# Design review: a minibinder for a Corynebacterium universal stress protein

The target is a universal stress protein from Corynebacterium, or possibly one domain of it.

Target sequence: MNLLVAIPAGWAHEHGEALIRGACRAAHLMGMEHIHLVATADDLPDLAIHAAAHSAELPSGFQLCQRGACAVFTEQHSVLIDAPFLLRLGRVRGLVEV

The site centres on the target's N-terminal strand and the loop that follows, with a helix on one side and further strands on the other. The binder is a 91-residue miniprotein.

Starting binder sequence: GEEEFKKLEDFVFDNLDLDDLSKESTKKSIRAVIKEAKKLGYEYESIRVVIFSDDLPAIAIRFRSKKDGDLVIILIPVLPPDEEEILEEFQ

Co-folded model of the target and the binder:
């Protein structure tokens, strides 16, 4: 069971925490095991910062997705993301290279 | 199953314009996603408005696989009051 959340461009900076918490809450209420957040490349750094800040609260099926790459973001799972993108994030906790 | 979901996810990545939040672009994208989901073997079950977080509305589109009953929900956060016009088209 999959929840796919589309993130409007430019929202991550002001709304990133609300978007992360809202997606997790929605998935919990709907019984969805997997959350895929779909965002533009420009929004991913802010979403990743907020996801890292709340990593203990993320379900095992949480992913940050850009076209062609996704990051699985849990305490217990490896995260797949483009290596140059990871270097630009710099601050993301709990994000591991696969 | 996973094959159908990955194809639907890829279609959403290719066809949902995250840079253009106009009601018309959003309605166009929703129409395309529903059409493609049906081609992939999903039944379109419902569309509704939900409160996503911090009083932020979202459009929730519910699909169910005809093959295995797997549930897919697509959430599209929108600015008030755009959700009302979008919902009217799909009722």
């Amino acid at each position: 069971m999959n929840l796919l959340v589309a993130i409007p461009a430019g929202w991550a900076h002001e709304h990133g925490e609300a978007l992360i918490r809202g997606a997790c809450r929605a998935a919990h209420l709907m019984g969805m095991e997997h959350i895929h957040l779909v965002a533009t490349a420009d929004d991913l750094p802010d979403l990743a910062i907020h996801a890292a800040a709340h990593s203990a609260e993320l379900p095992s099926g949480f992913q940050l997705c850009q076209r062609g790459a996704c990051a699985v973001f849990t305490e217990q799972h490896s995260v797949l993301i483009d290596a140059p993108f990871l270097l630009r994030l710099g601050r993301v906790r709990g994000l591991v290279e696969v | 199953g996973e094959e159908e979901f990955k194809k639907l996810e890829d279609f959403v990545f290719d066809n949902l314009d995250l840079d253009d939040l106009s009601k018309e672009s959003t309605k166009k994208s929703i129409r395309a996603v529903i059409k493609e989901a049906k081609k992939l073997g999903y039944e379109y079950e419902s569309i509704r408005v939900v409160i996503f977080s911090d009083d932020l509305p979202a459009i929730a589109i519910r699909f169910r696989s005809k093959k295995d009953g797997d549930l897919v929900i697509i959430l599209i956060p929108v600015l008030p009051p755009d959700e009302e016009e979008i919902l009217e088209e799909f009722q």

All structures and binding changes here are computed predictions, not measurements. Each design makes substitutions in the template, meaning the best binder up to that point.

## The first helix and the target's sheet

The first design changes binder Phe5 to Tyr, where the phenyl ring rests against target Asn2 and His36. Bearing this substitution, the binder is predicted to bind much less strongly. No reliable bound arrangement emerges, so the contacts cannot explain why an added hydroxyl costs so much.

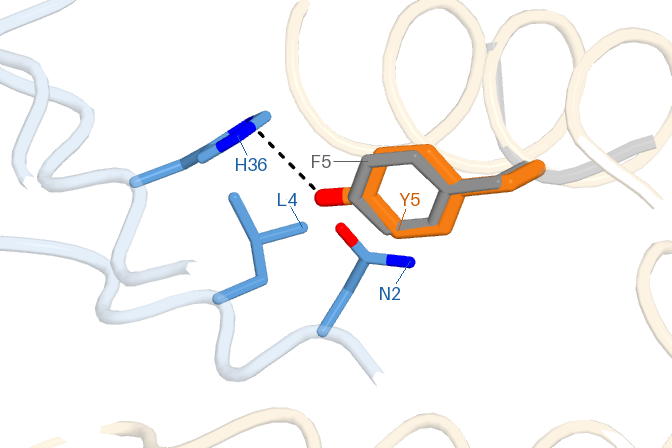
Phe5 to Tyr, with the old side chain in gray, the new one in orange, and target Asn2, Leu4 and His36 in blue. Dashes in these pictures mark polar contacts in a single prediction; some don't hold up in repeat predictions, and the text doesn't count them.

The next design pairs Phe5 to Leu, again beside target Asn2 and His36, with Asp70 to Met, removing a carboxylate that hydrogen bonds to the backbone of target Met1. The computed binding call is a large loss. The binder cannot be placed with confidence. Losing either the ring or the hydrogen bond could be responsible.

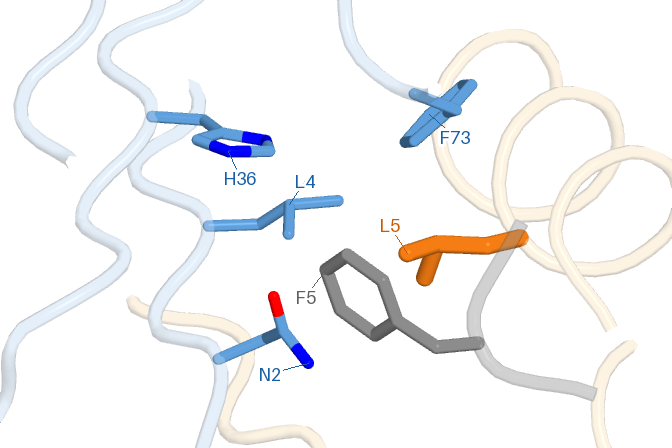
Phe5 to Leu, beside target Asn2, Leu4, His36 and Phe73.

Phe5 to Tyr now comes with Glu9 to Lys. Binder Glu9, a helical turn from Phe5, touches target Leu4 and His36 and hydrogen bonds to the histidine. Given both substitutions, the design is expected to surpass the template in binding. Tyr5 keeps the ring's contacts and takes over the hydrogen bond to target His36, while Lys9 lies against target Leu4. Since Tyr5 alone fares badly, its effect depends on position 9, perhaps because tyrosine and glutamate compete for the same histidine. Lys9 is untested alone, and both substitutions enter the template.

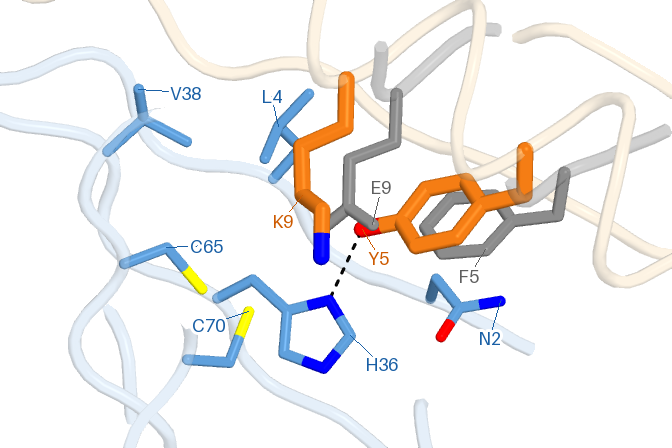
Phe5 to Tyr and Glu9 to Lys, near target Asn2, Leu4, His36 and Val38.

## The ends of the target's first strand

Ile51 to Met, Leu71 to Trp and Leu79 to Ile are made together. Ile51 has no consistent target contact, Leu71 sits against target Met1 and Met32, and Leu79 leans on target Trp11. With these substitutions, the binder is predicted to bind less strongly. Trp71 keeps the contact with target Met1 and the backbone hydrogen bond to target Asn2 but loses Met32, and Ile79 only grazes Trp11. Poorer nonpolar fit may outweigh a new salt bridge from binder Asp54 to target Arg25 and a new contact from binder Asp10 to target Arg67. The template stays.

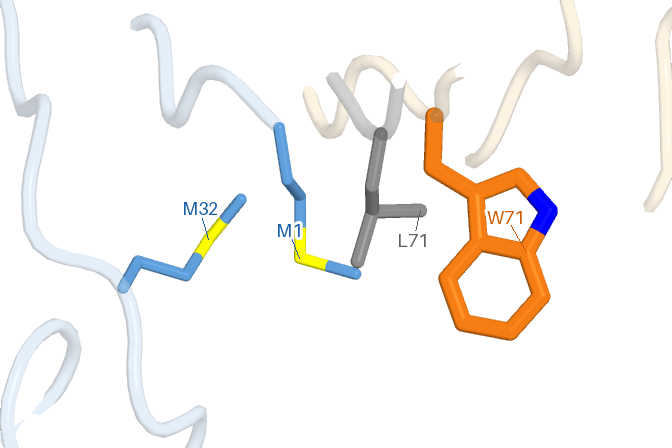
Leu71 to Trp, beside target Met1 and Met32.

Another design combines Leu18 to Ile with Arg48 to Leu. Leu18 contacts target Ala6, Pro8 and Thr40 and shares a backbone hydrogen bond with target Ala9, while Arg48 just reaches target Met30. The predicted call is a large loss of binding, and the modelled complex is too uncertain to read. Isoleucine branches next to the backbone and may fit this end of the helix poorly, but the lost arginine could matter as much.

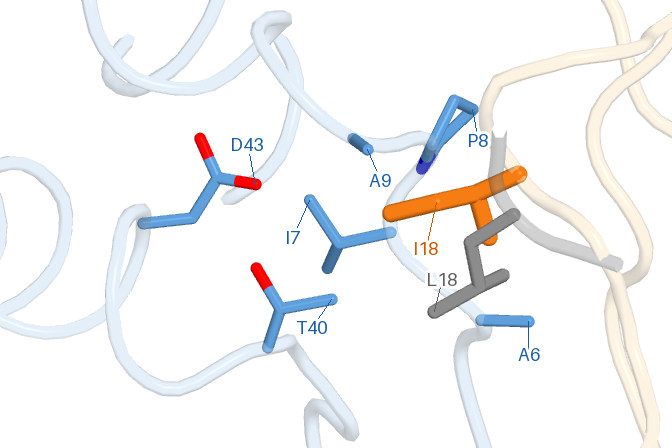
Leu18 to Ile, overlaid on the template's pose near target Ala6, Pro8, Ala9 and Thr40.

## The nonpolar surfaces flanking the paired strands

The next substitutions are Phe52 to Met, Ile74 to Val and Leu79 to Tyr. Phe52 lies on the target helix at Leu19 and Gly22, Ile74 touches target Leu4, and Leu79 meets target Trp11. This design is expected to bind more strongly than the template. Met52 keeps the helix contacts and adds target Ala23, Val74 still touches Leu4, and Tyr79 hydrogen bonds to Trp11 while resting against it. Binder Ser53 gains a hydrogen bond to the backbone of target Gly22, and binder Asp10 and Asp54 reach target Arg67 and Ala18, respectively. Flexible methionine may suit the shallow surface formed by glycine and alanine, though no substitution can be credited alone. All three are carried forward.

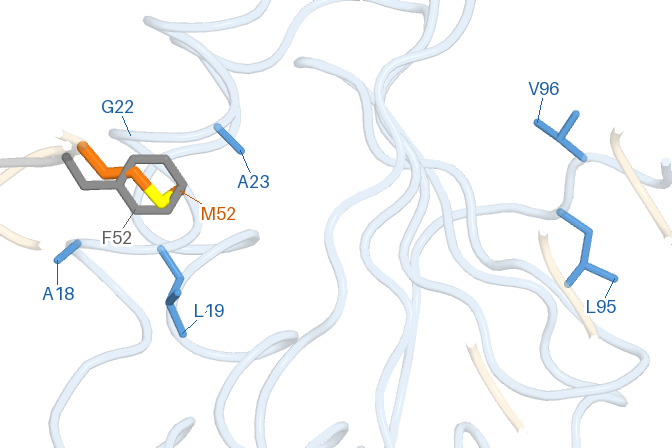
Phe52 to Met, against target Ala18, Leu19, Gly22 and Ala23.

Leu16 to Asp is then tried with Leu71 to Tyr. Leu16 covers target Ala6, Ile7, Val38 and Ala39, and Leu71 touches target Met1 and Met32. Bearing this pair, the binder is modelled as binding much less strongly. Asp16 makes no lasting contact, and Tyr71 retains only the backbone hydrogen bond to target Asn2. Binder Ser53 and Asp70 also lose their hydrogen bonds to the target backbone. Plausible causes are a charge facing a nonpolar patch and a rigid ring that fits poorly against the methionines.

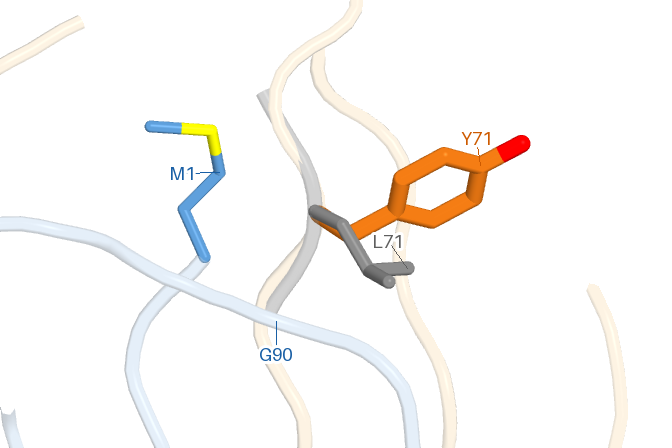
Leu71 to Tyr near target Met1 and Gly90, with the template overlaid on the new pose.

Met52 to Glu and Pro77 to Ile alter residues that share target Leu19. Met52 also touches target Gly22 and Ala23, while Pro77 nestles among target Val5, Pro8 and Trp11. The computed binding call is a loss. Glu52 leaves its patch and merely brushes target Ala26 and Leu29, and binder Ser53 loses its hold on the helix. Ile77, which has the backbone NH that proline lacks, gains a hydrogen bond with target Ala6 but gives up Leu19. A carboxylate probably suits the nonpolar helix face badly, although isoleucine may share the blame.

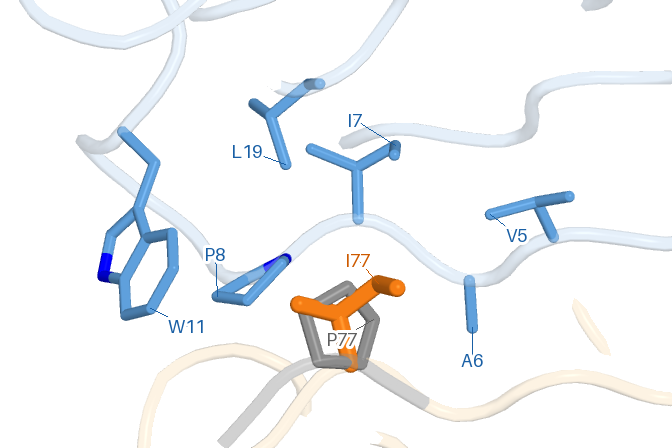
Pro77 to Ile, among target Val5, Ala6, Pro8, Trp11 and Leu19.

Leu16 to Met puts an unbranched side chain where leucine covers target Ala6, Ile7, Val38 and Ala39. Given this substitution, the design is expected to roughly equal the template in binding. Met16 only skims target Ala6, while binder Leu18 picks up target Thr40. Close packing at position 16 therefore seems dispensable when the residue stays nonpolar, possibly because a neighbour compensates. The template keeps leucine.

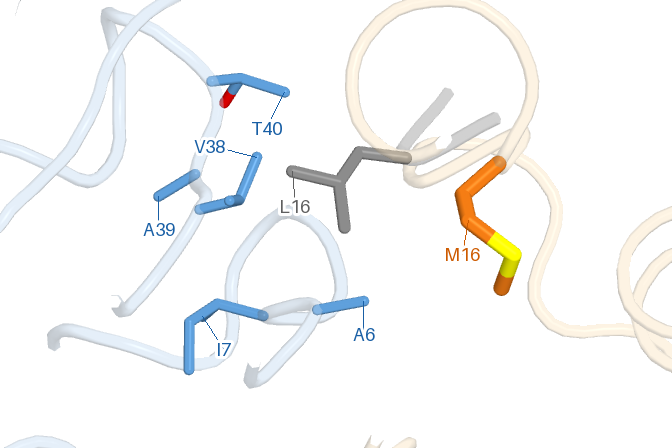
Leu16 to Met, facing target Ala6, Ile7, Val38, Ala39 and Thr40.

Pro77 to Asn replaces the ring that sits among target Val5, Pro8, Trp11 and Leu19. With asparagine here, the binder is predicted to bind far more weakly, and it has no dependable position on the target. An amide is costly to bury without hydrogen bond partners, which this largely nonpolar pocket probably fails to supply.

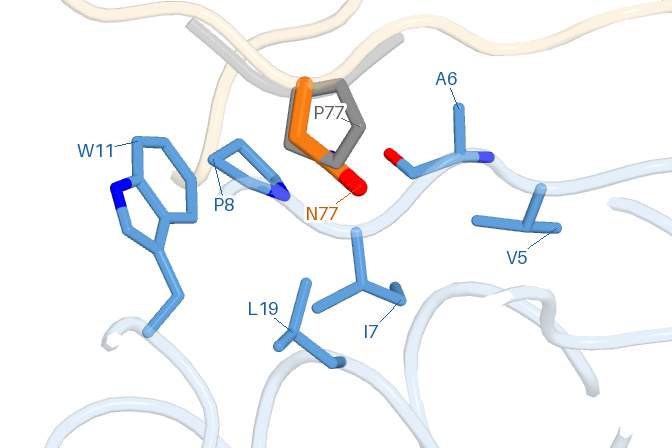
Pro77 to Asn, with target Val5, Pro8, Trp11 and Leu19.

## The strand pairing and the target helix

One design brings together Val12 to Lys, Asp19 to His and Asp70 to Tyr. Val12 contacts target Leu4 and Ala6, Asp19 lightly touches target Ala9, and Asp70 hydrogen bonds to the backbone of target Met1. The predicted binding call is a large loss. There is no trustworthy complex to inspect. Lysine on the nonpolar face of the target strand is a reasonable suspect, but its effect cannot be separated from those of the aspartate replacements.

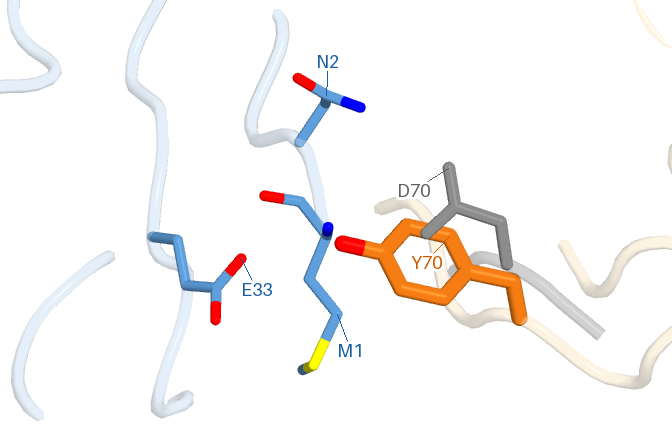
Asp70 to Tyr, overlaid on the template's pose near target Met1, Asn2 and Glu33.

Val12 to Ile, Ser53 to Glu and Val74 to Trp follow. Both valines touch target Leu4, and Val12 also meets target Ala6. Ser53 contacts target Ala18 and Arg21 and hydrogen bonds to the backbone of Gly22. Given these substitutions, binding is expected to fall far short of the template's. The binder's placement is unresolved. Enlarging both valines, especially to tryptophan, may overcrowd the space around target Leu4.

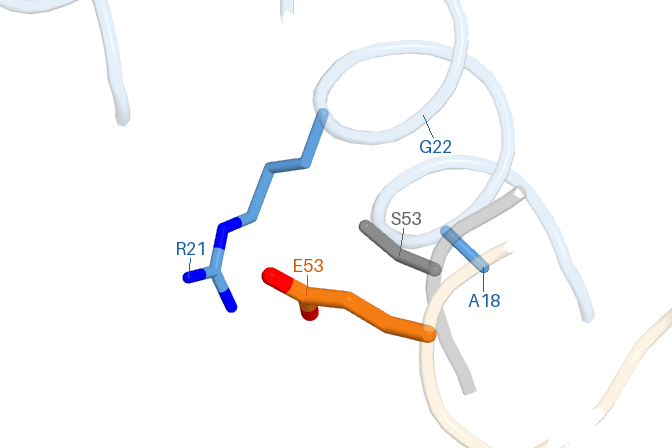
Ser53 to Glu, overlaid on the template's pose beside target Ala18, Arg21 and Gly22.

Leu75 to Tyr changes a residue within the strand pairing. Its backbone hydrogen bonds with target Leu4 and Ala6, and its side chain lies against target Leu3 and Val5. Bearing tyrosine, the binder is predicted to bind much less strongly, with no well-defined bound position. The longer, hydroxyl-tipped ring probably cannot fit without pushing the strands apart.

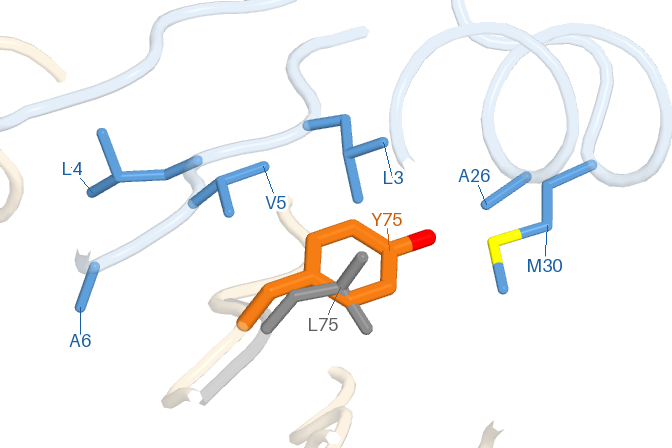
Leu75 to Tyr, overlaid on the template's pose among target Leu3, Val5, Ala26 and Met30.

Ile51 to Glu accompanies Met52 to Thr. Ile51 makes no regular contact with the target, whereas Met52 covers target Leu19, Gly22 and Ala23. The computed call is a large loss of binding, and no credible complex results. Threonine may be too short and polar for the helix face, and glutamate may destabilize the binder's own fold.

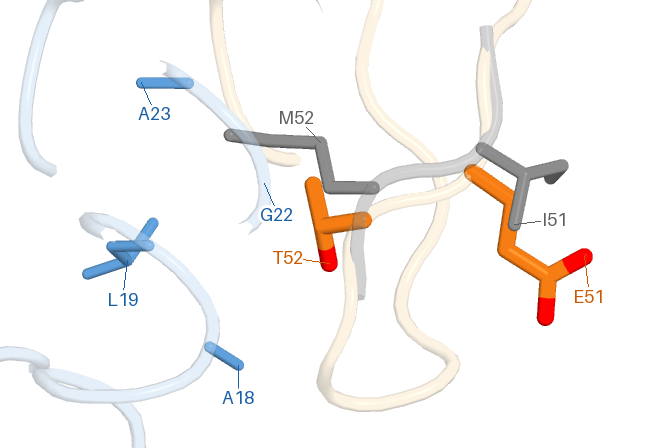
Ile51 to Glu and Met52 to Thr, overlaid on the template's pose near target Ala18, Leu19, Gly22 and Ala23.

## Around the target's tryptophan loop

Pro77 to Glu introduces a charge where proline meets target Val5, Pro8, Trp11 and Leu19. The design is expected to fall far below the template in binding. Its contacts cannot be assigned reliably. As with asparagine, a polar group in a nonpolar pocket is the likely problem, and losing proline's backbone rigidity may add to it.

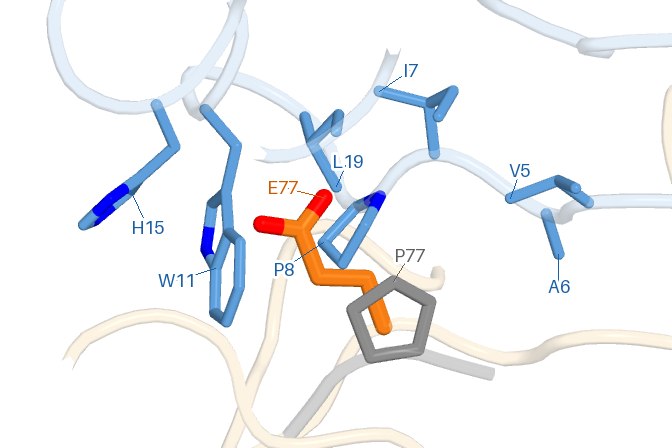
Pro77 to Glu, overlaid on the template's pose among target Val5, Pro8, Trp11, His15 and Leu19.

Leu21 to Gly removes a binder loop side chain that rests on target Pro8 and Trp11. Bearing this substitution, the binder is predicted to bind more strongly. Gly21 hardly reaches either residue, but binder Tyr5, Lys9 and Leu16 gain contacts with target Leu4, His36 and Thr40, respectively. A smaller, more flexible loop residue may let the first helix settle better on the target's sheet. Gly21 joins the template.

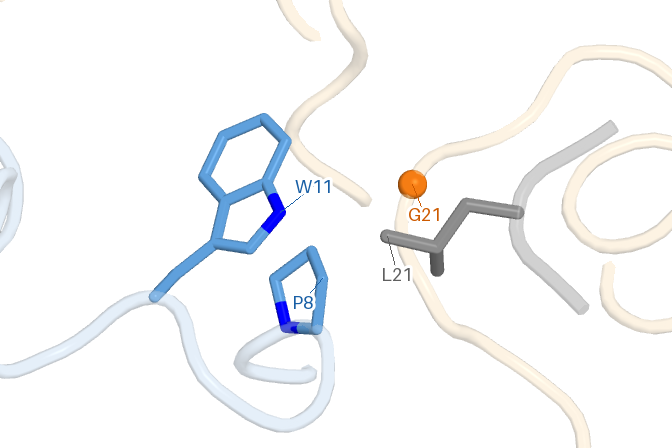
Leu21 to Gly, beside target Pro8 and Trp11.

Leu16 to Ile, Ser53 to Glu and Tyr79 to Gln are made on this template. Here Leu16 covers target Ala6, Val38, Ala39 and Thr40, Ser53 touches target Ala18 and Arg21, and Tyr79 contacts and hydrogen bonds to target Trp11. The predicted binding call is essentially no change. Ile16 keeps the same partners, Glu53 adds target Gly22, and Gln79 has only a glancing contact with Trp11. These positions appear tolerant, although gains and losses could be cancelling. The template is retained.

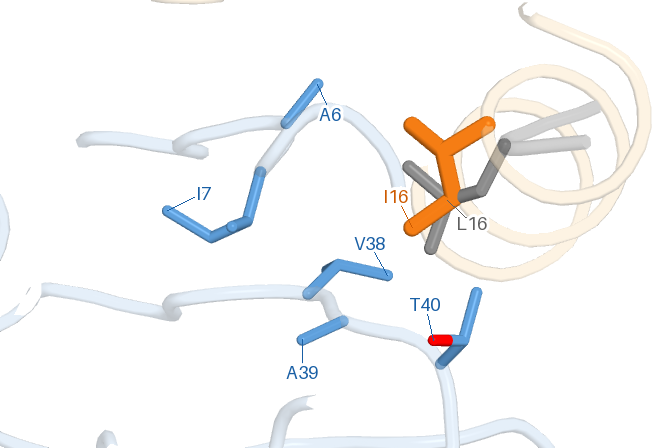
Leu16 to Ile, facing target Ala6, Ile7, Val38, Ala39 and Thr40.

## The whole interface

The best design carries Phe5 to Tyr, Glu9 to Lys, Leu21 to Gly, Phe52 to Met, Ile74 to Val and Leu79 to Tyr. It is predicted to bind far more strongly than the starting binder, and its interface is modelled with confidence.

Final binder sequence: GEEEYKKLKDFVFDNLDLDDGSKESTKKSIRAVIKEAKKLGYEYESIRVVIMSDDLPAIAIRFRSKKDGDLVIVLIPVYPPDEEEILEEFQ

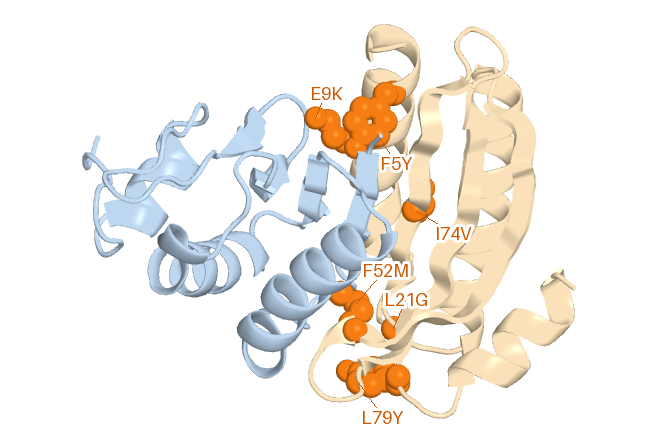
The final complex, with the target in pale blue, the binder in pale orange and the side chains that differ from the start as orange spheres.

The predictions favor a binder whose strand pairs with target Asn2, Leu4 and Ala6 through the backbones of binder Leu71, Ile73 and Leu75, and lines that pairing with aliphatic side chains. Single substitutions give the clearest guidance: keep leucine over tyrosine at binder position 75, and proline over polar or charged residues at 77. Evidence from combined substitutions also favors leucine over aromatic rings at 71, a sizeable nonpolar residue such as methionine at 52, compact valines at 12 and 74, and retaining Asp70.

On the binder's first helix, the predictions favor Tyr5 together with Lys9 near target His36, and disfavor Tyr5 beside Glu9. Binder Phe13 and Asp14 engage target Arg67, but their importance is untested. Binder position 16 accepts several nonpolar side chains, 53 and 79 appear more permissive, and glycine is preferred to leucine at 21 despite touching the target less. The main things to avoid are charge on the target's nonpolar patches and added bulk along the paired strands.